User: The target is a DUF4279 domain-containing protein from Bacteroidota, possibly just one domain of it: MIEIDTHKVSLKFFDFDCLPDELTKELGLEPTRTALKGQEYYIGPENKRVKKTWKWNFWEHQITIVKKDFWIGNQIDDYIDQVIKPRQENIKNITSKCQSEFSIVQYLYDGCNPGLHFKSNRLKIIADIGAEIDIDIYVLGSEQIENKKRKNNEPQHNVYQTLLRSGLGIHAARC
The starting binder is an antibody Fv: VH: EVQLEQSGAELMKPGASVKISCKATGYPFTLAWIEWIKQRPGHSLEWIGEIYLGDLQPYYNEKVKGKVTFTADASSNTAYMQLSSLTSEDSAVYYCARTDPNGRYWGQGTTLTVSS VL: DIELTQSPATLSVTPGDSVSLSCRASQSVVFSLHWYQQKSHESPRLLIKYADTLESGIPSRFSGSGSGTDFTLSINSVETEDFGVYFCQQRNRRPYTFGGGTKLDIK

In silico complex, binder last:
Amino acid sequence: MIEIDTHKVSLKFFDFDCLPDELTKELGLEPTRTALKGQEYYIGPENKRVKKTWKWNFWEHQITIVKKDFWIGNQIDDYIDQVIKPRQENIKNITSKCQSEFSIVQYLYDGCNPGLHFKSNRLKIIADIGAEIDIDIYVLGSEQIENKKRKNNEPQHNVYQTLLRSGLGIHAARC
Amino acid sequence: EVQLEQSGAELMKPGASVKISCKATGYPFTLAWIEWIKQRPGHSLEWIGEIYLGDLQPYYNEKVKGKVTFTADASSNTAYMQLSSLTSEDSAVYYCARTDPNGRYWGQGTTLTVSS
Amino acid sequence: DIELTQSPATLSVTPGDSVSLSCRASQSVVFSLHWYQQKSHESPRLLIKYADTLESGIPSRFSGSGSGTDFTLSINSVETEDFGVYFCQQRNRRPYTFGGGTKLDIK
Repeated sequence: MIEIDTHKVSLKFFDFDCLPDELTKELGLEPTRTALKGQEYYIGPENKRVKKTWKWNFWEHQITIVKKDFWIGNQIDDYIDQVIKPRQENIKNITSKCQSEFSIVQYLYDGCNPGLHFKSNRLKIIADIGAEIDIDIYVLGSEQIENKKRKNNEPQHNVYQTLLRSGLGIHAARC
Repeated sequence: EVQLEQSGAELMKPGASVKISCKATGYPFTLAWIEWIKQRPGHSLEWIGEIYLGDLQPYYNEKVKGKVTFTADASSNTAYMQLSSLTSEDSAVYYCARTDPNGRYWGQGTTLTVSS
Repeated sequence: DIELTQSPATLSVTPGDSVSLSCRASQSVVFSLHWYQQKSHESPRLLIKYADTLESGIPSRFSGSGSGTDFTLSINSVETEDFGVYFCQQRNRRPYTFGGGTKLDIK
């Protein structure tokens, strides 16, 4: 019954011509998900699943953070500093030939949003490697079916979300 | 840099349970995998499984499902492996290893002896 | 599970010799094959990652090659500190299995 806020941070590559495993070797980084162009997959809730095929080769490295003792901002900074920054030149070489995203997905159950903050030096790193930033925020109840539907980028607002936006909850650390 | 310190040797009776610890220093605990590896005398290395410290999700080798349980405590930077219903086949050196995007680090090993 | 078969089981050599150790996988692991050295009473040490990439701090006399199912670890001009057991590990698919090991002994 207790659902816990979950954050996912990813580096993604799309539409490259080589096998995903070649990116793994070049980056020295194990992916959490790969796909080949034409590979089938399914989206949507279980009673309305739609079959899709991958339009391109895909490679993703993702970390998942369960909100208990962690600040998402610190983990994002660490990801940039420890994963992206040491690999800047390799990533630039890859993105010269394909699309890339730095992705953040948030599933928020307790009505507290710590916010997202990027210092300018880290924004420069993301821009210099040729990646776009993609952010999806889902404000959810306790039901798993609602969680899957809200992954389609239509987050629900609640009173805590409104308070955070108004500046009344200006300290994300209070979350 | 990163250092892994495991708990000391254990001498146990068959049927008992034991909990082996693996404490990390020098690096944030939350962005790593902690893996556990078994090595019986005269045998190769056997991958037991791993736990991701960002969400505490464990993954076990099917051969040891029901035998082992992984946990972790982020505040103390310590991961744990509990072995239950011990038999003589559980006598081995158990290693923890930390894997993050920049390296793979091994603990010193914990010797477990299960003896009647 | 992906099985890794290492050969030979034991290799006796004199310091200065060059040797090759084999690791064969039961199915393709592409490049996700890694080599470790374990000396007596020590934990394993990573030597080679992703089939051919030397880990930082490992002497250049070590090298790796191969992809798919057939992999080789080579030691050019073995030194006395190189004696011990060498393991391969695949990390392409859980469980991340190890080979049986090759013991490198002094002749």
Where does it sit?

Expert: With each chain numbered sequentially, the site includes target D21, T24, K25, Q75, D78, Y79, Q82 and V83 in helices, I63 to I65 in a strand, and G28 to E30, V66, K67, P86 and R87 in loops. All structures and outcomes here are computed predictions, untested by experiment.

User: Light D52, in CDR-L2, forms a salt bridge with target K25. Tell me what D52→S does to affinity.

Expert: It lowers predicted affinity sharply, and no reliable pose emerges. Serine cannot supply the negative charge, which suggests that the pairing with the lysine is an anchor.

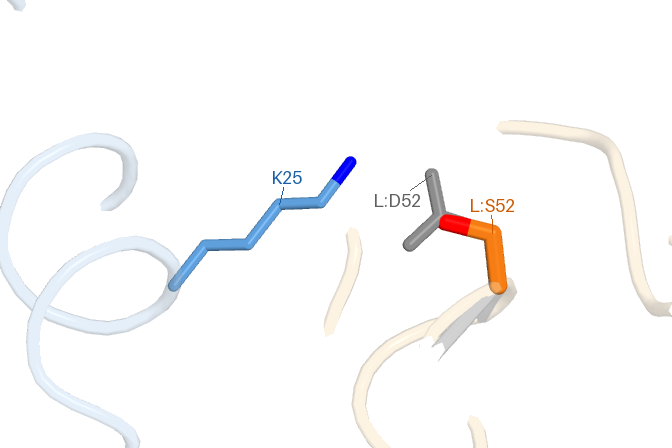
Light D52→S is overlaid on the earlier pose beside target K25, with the old side chain gray, the new one orange and the target blue. These views use one predicted model apiece and draw its polar contacts as dashes; the text follows the consensus of the predictions, so the two can differ.

User: Heavy N102, in CDR-H3, hydrogen-bonds to target R87 and the backbone of Q82. Would N102→Q make the binder better?

Expert: Probably not; predicted binding looks unchanged, so the starting design stays. The longer amide only grazes Q82, and heavy P101 loses contact with target L29. Those hydrogen bonds seem dispensable.

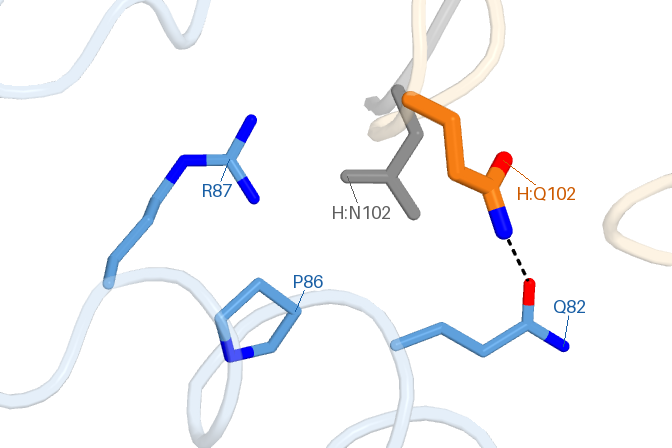
Heavy N102→Q is shown with target Q82, P86 and R87.

User: Heavy T30, in CDR-H1, touches target F70 and hydrogen-bonds to Q75. Light V30, in CDR-L1, rests against target D21. After heavy T30→G/light V30→S, how well does this binder bind?

Expert: Probably better than before, by the prediction, and this becomes the running best. The glycine makes no lasting contact, while the serine stays against D21 and adds a hydrogen bond. A hydroxyl plausibly suits that carboxylate better than valine does, but neither mutation can be credited separately.

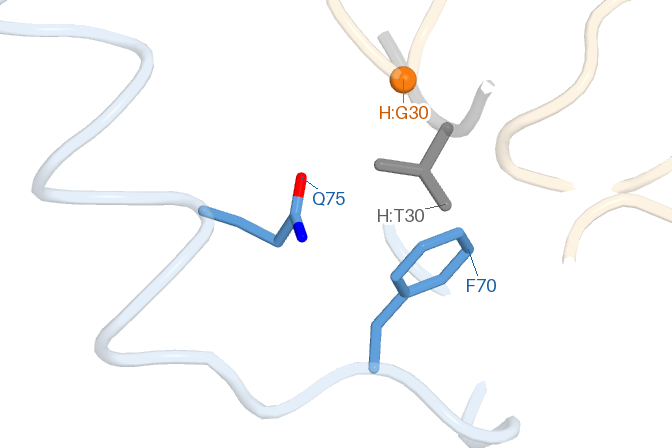
Heavy T30→G is shown with target F70 and Q75.

User: Heavy P101, in CDR-H3, nestles against target L29 and V83, and its backbone hydrogen-bonds to R87. Tell me what P101→M does to affinity.

Expert: Predicted affinity falls steeply, with no trustworthy pose. Methionine is hydrophobic too, so proline's compact shape or its restraint on the loop may be what matters.

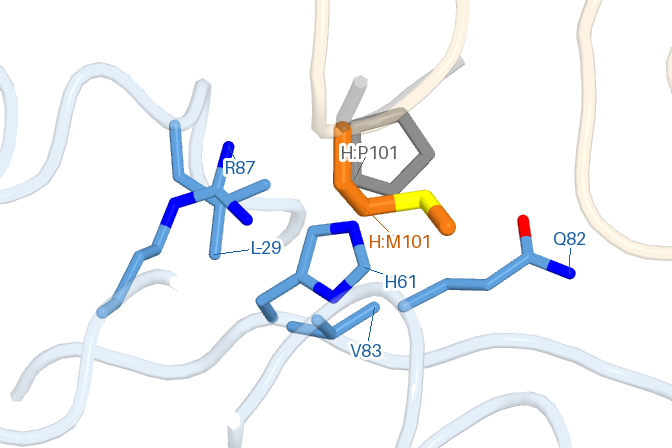
Heavy P101→M is shown with target L29, H61, Q82, V83 and R87.

User: In CDR-L2, light Y50 lies against target T24, K25 and G28 and hydrogen-bonds to E30, while light D52 pairs with K25. Would Y50→S/D52→T make the binder better?

Expert: Probably not; predicted binding looks far worse, and the pose is uncertain. Losing the aspartate's charge again could be enough, so the cost of removing the ring is unclear.

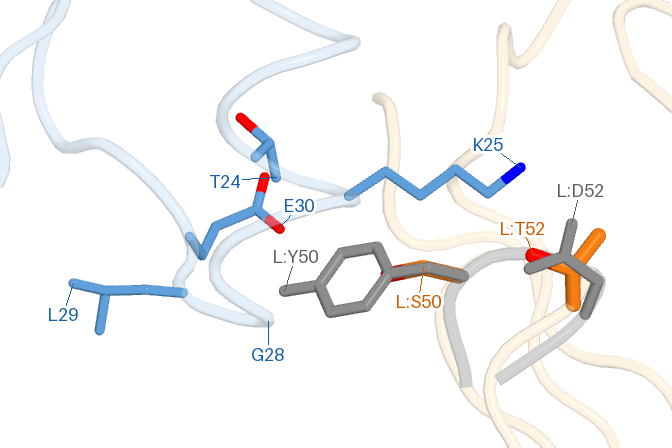
Light Y50→S/D52→T is overlaid on the earlier pose near target T24, K25, G28, L29 and E30.

User: Heavy G54, in CDR-H2, makes a backbone-to-backbone hydrogen bond with target V66, and heavy P101 meets target L29, V83 and R87. After G54→Q/P101→Q, how well does this binder bind?

Expert: It is expected to bind much less well, and has no dependable pose. Either glutamine might crowd a close fit, though replacing the proline could account for it alone.

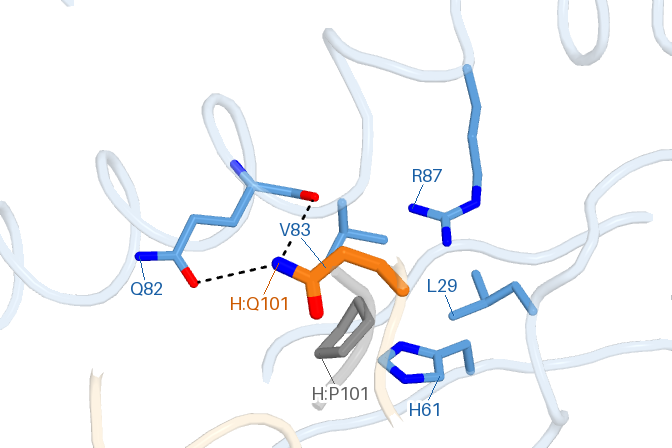
Heavy P101→Q is shown with target L29, H61, Q82, V83 and R87.

User: Heavy W33, in CDR-H1, has no consistent target contact. Tell me what W33→K does to affinity.

Expert: It raises predicted affinity greatly and becomes the running best. The lysine only brushes target E30 here, although later models of this design show a salt bridge. The loop's contacts also shift: heavy F29 leaves target D78, Y79 and Q82, while heavy Y27 reaches Q82 and heavy P28 and L31 reach D78. Both the complementary charge and the repacking may contribute.

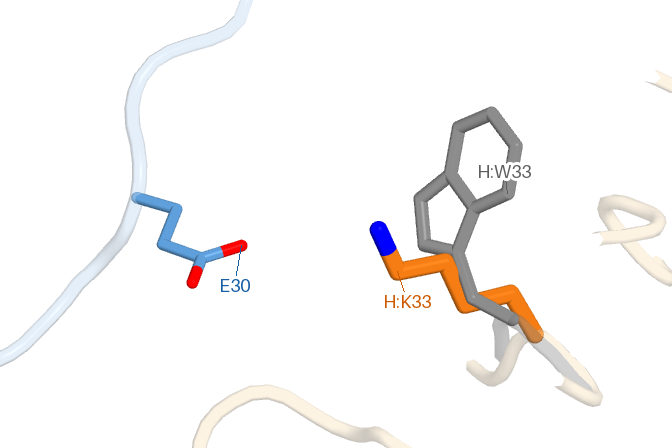
Heavy W33→K is shown with target E30.

User: Heavy G30 skims target I65, F70 and Q75. Would G30→K make the binder better?

Expert: Probably not; the prediction is about level, so glycine stays. The lysine settles against Q75, but heavy framework residue A74 loses target F70. This position apparently has room for a side chain without needing one.

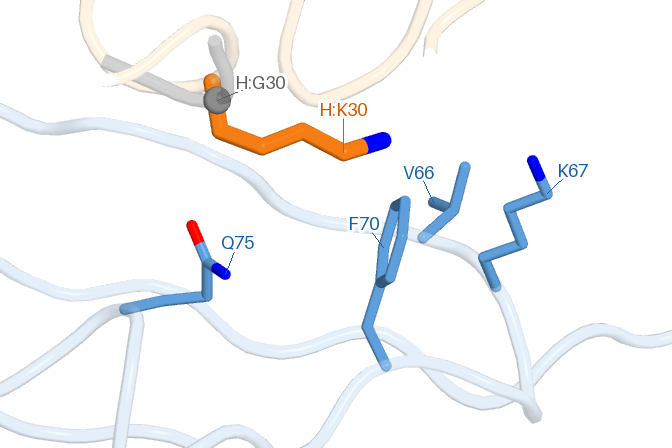
Heavy G30→K is shown with target V66, K67, F70 and Q75.

User: Heavy Y27, in CDR-H1, leans on target Q82. After Y27→S, how well does this binder bind?

Expert: Better than before, the model predicts, and this is now the running best. Serine has no persistent target contact, but the backbone of heavy G30 gains a hydrogen bond to target Q75. Removing the bulky ring may let the loop settle more favorably.

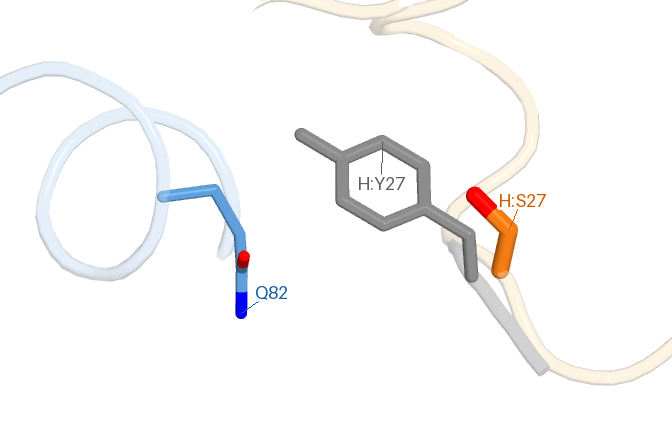
Heavy Y27→S is shown with target Q82.

User: Heavy L31, in CDR-H1, sits among target I63, D78, Y79 and Q82. Tell me what L31→F does to affinity.

Expert: It lowers predicted affinity. Phenylalanine keeps only I63, heavy P28 loses D78, and the bond from heavy G30 to target Q75 disappears, although light F31 gains target D21. The ring seems to fit this niche less well than a branched leucine.

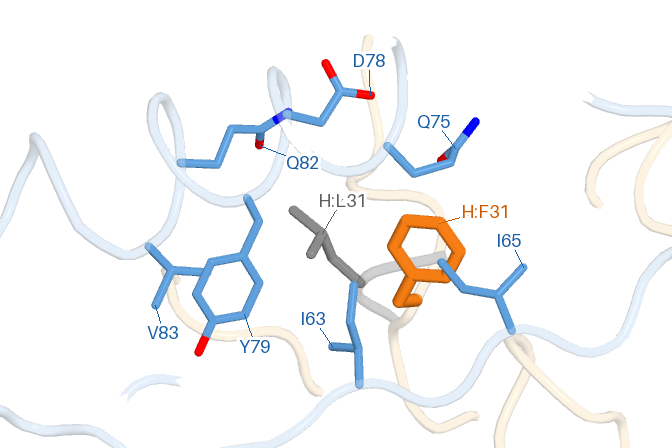
Heavy L31→F is shown with target I63, I65, Q75, D78, Y79, Q82 and V83.

User: Heavy K33 forms a salt bridge with target E30, and heavy P101 contacts target L29, V83 and R87. Would K33→R/P101→I make the binder better?

Expert: Probably not; it is predicted to be far worse, with no credible pose. Arginine preserves the charge, so suspicion falls on the lost proline, but the two effects are not separated.

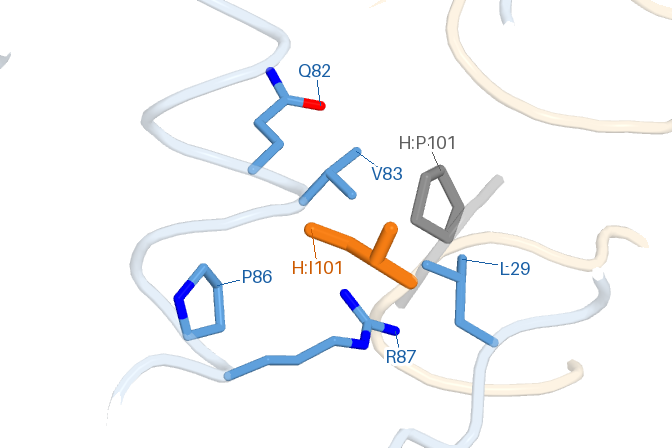
Heavy P101→I is shown with target L29, Q82, V83, P86 and R87.

User: Heavy F29, in CDR-H1, now has no stable target contact. Light Y50 covers target T24 and G28 and hydrogen-bonds to the backbone of E30. After heavy F29→Y/light Y50→T, how well does this binder bind?

Expert: Far less well, according to the prediction. The new tyrosine only grazes target K67, F70 and Q75, and the threonine hardly reaches target K25. Losing the light-chain ring is a plausible cause, though the heavy mutation may contribute.

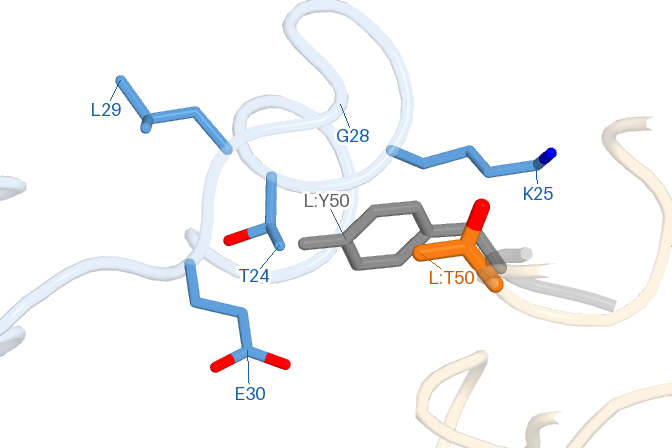
Light Y50→T is shown with target T24, K25, G28, L29 and E30.

User: Light Y50 still has those contacts in the running best. Tell me what Y50→V alone does to affinity.

Expert: It cuts predicted affinity severely. Valine touches target K25 in place of T24, G28 and E30. Heavy P101 also loses target L29, while light F31 picks up target D21. This single mutation suggests that the surface needs tyrosine's reach, through its ring, its hydroxyl or both.

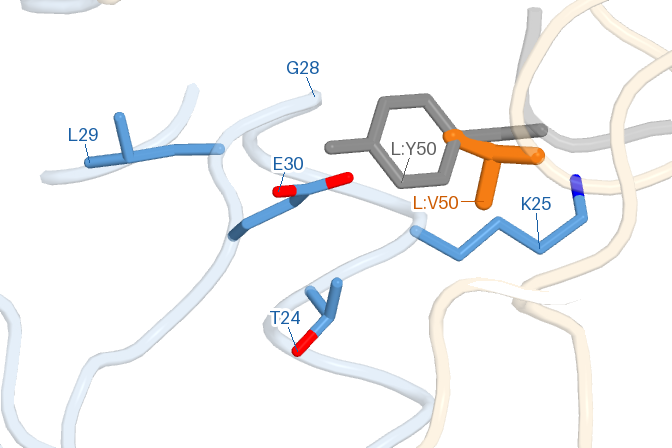
Light Y50→V is shown with target T24, K25, G28, L29 and E30.

User: Heavy P28, in CDR-H1, rests on target D78 and Q82. Would P28→K make the binder better?

Expert: Probably not; computed binding looks unchanged, and proline stays. Lysine lies against D78 and forms a salt bridge with it, but heavy G30 loses its bond to target Q75. The gain and loss may cancel.

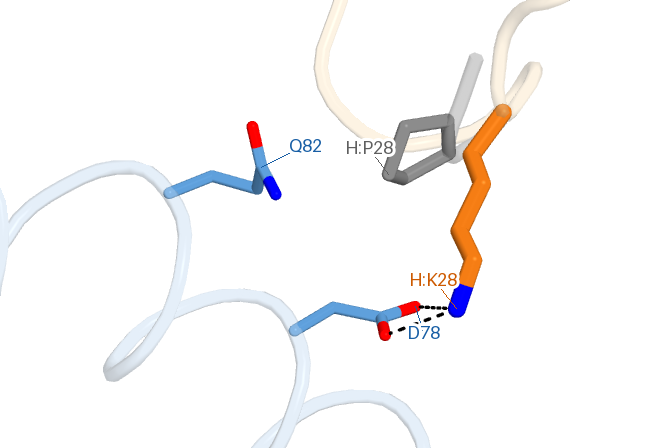
Heavy P28→K is shown with target D78 and Q82.

User: Heavy L31 contacts target I63, D78, Y79 and Q82, and light R91, in CDR-L3, forms a salt bridge with target E30. After heavy L31→Q/light R91→K, how well does this binder bind?

Expert: It is predicted to bind much less well, without a convincing pose. Glutamine puts a polar group into a partly hydrophobic niche, and lysine lacks arginine's reach and hydrogen-bonding geometry. Either could be responsible.

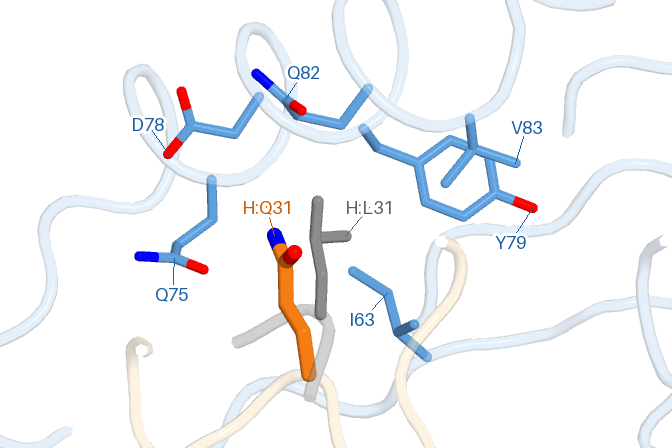
Heavy L31→Q is shown with target I63, Q75, D78, Y79, Q82 and V83.

User: Light F31, in CDR-L1, lies against target K25. Tell me what F31→Y does to affinity.

Expert: It leaves predicted affinity about the same, so phenylalanine is kept. Tyrosine makes the same contact, and its hydroxyl appears to add nothing.

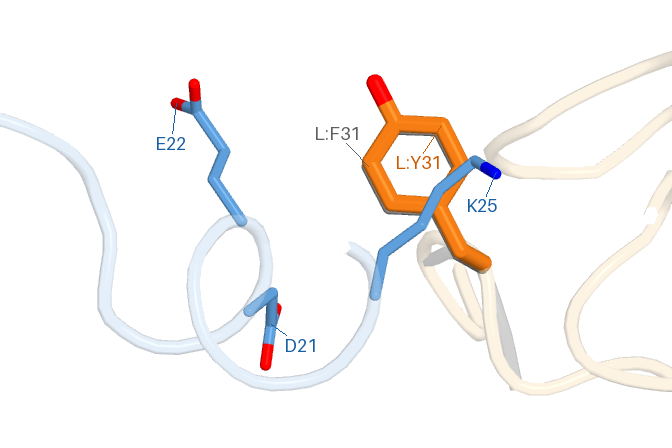
Light F31→Y is shown with target D21, E22 and K25.

User: Heavy G54 retains its backbone hydrogen bond to target V66. Would G54→V make the binder better?

Expert: Probably not; predicted binding looks far worse, and no reliable pose is found. A side chain may block the close backbone approach or disfavor a turn that glycine allows, which also fits the glutamine candidate.

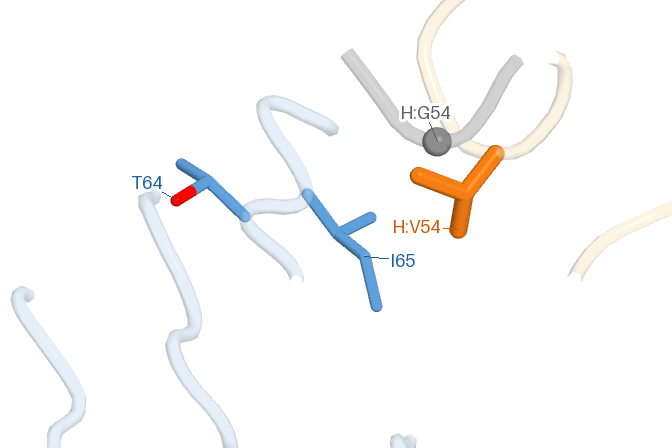
Heavy G54→V is shown with target T64 and I65.

User: Which design comes out best overall?

Expert: The one carrying heavy Y27→S/T30→G/W33→K and light V30→S. It has a confidently modelled interface and is predicted to bind far better than the start: VH: EVQLEQSGAELMKPGASVKISCKATGSPFGLAKIEWIKQRPGHSLEWIGEIYLGDLQPYYNEKVKGKVTFTADASSNTAYMQLSSLTSEDSAVYYCARTDPNGRYWGQGTTLTVSS VL: DIELTQSPATLSVTPGDSVSLSCRASQSVSFSLHWYQQKSHESPRLLIKYADTLESGIPSRFSGSGSGTDFTLSINSVETEDFGVYFCQQRNRRPYTFGGGTKLDIK

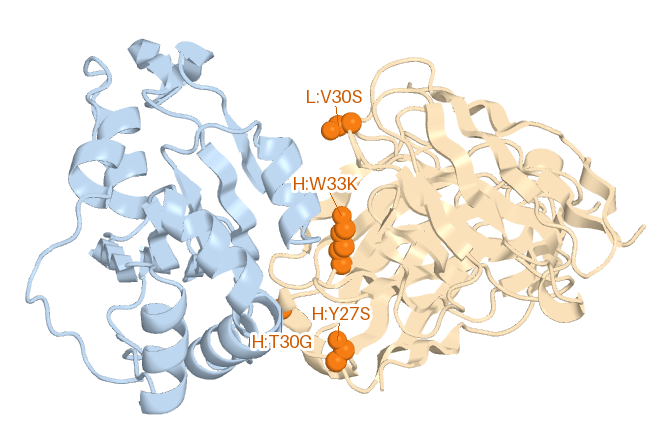
The final complex shows the target in pale blue, the binder in pale orange and the side chains that differ from the start as orange spheres.

User: What does this target want from a binder?

Expert: The predictions favor complementary charges: aspartate at light 52 for target K25, and lysine at heavy 33 for target E30, which also pairs with light R91 and heavy R104. They favor tyrosine at light 50 over target T24 and G28, proline at heavy 101 against target L29 and V83, leucine at heavy 31 between target I63 and Y79, and glycine at heavy 54 beside the backbone of target V66.

Serine is preferred to tyrosine at heavy 27, and glycine at heavy 30 with serine at light 30 is favored as a pair. Heavy 28, 30 and 102 and light 31 tolerate the alternatives tried. The predicted pitfalls are neutralizing light D52, shrinking light Y50, enlarging heavy L31, and replacing heavy G54 or P101.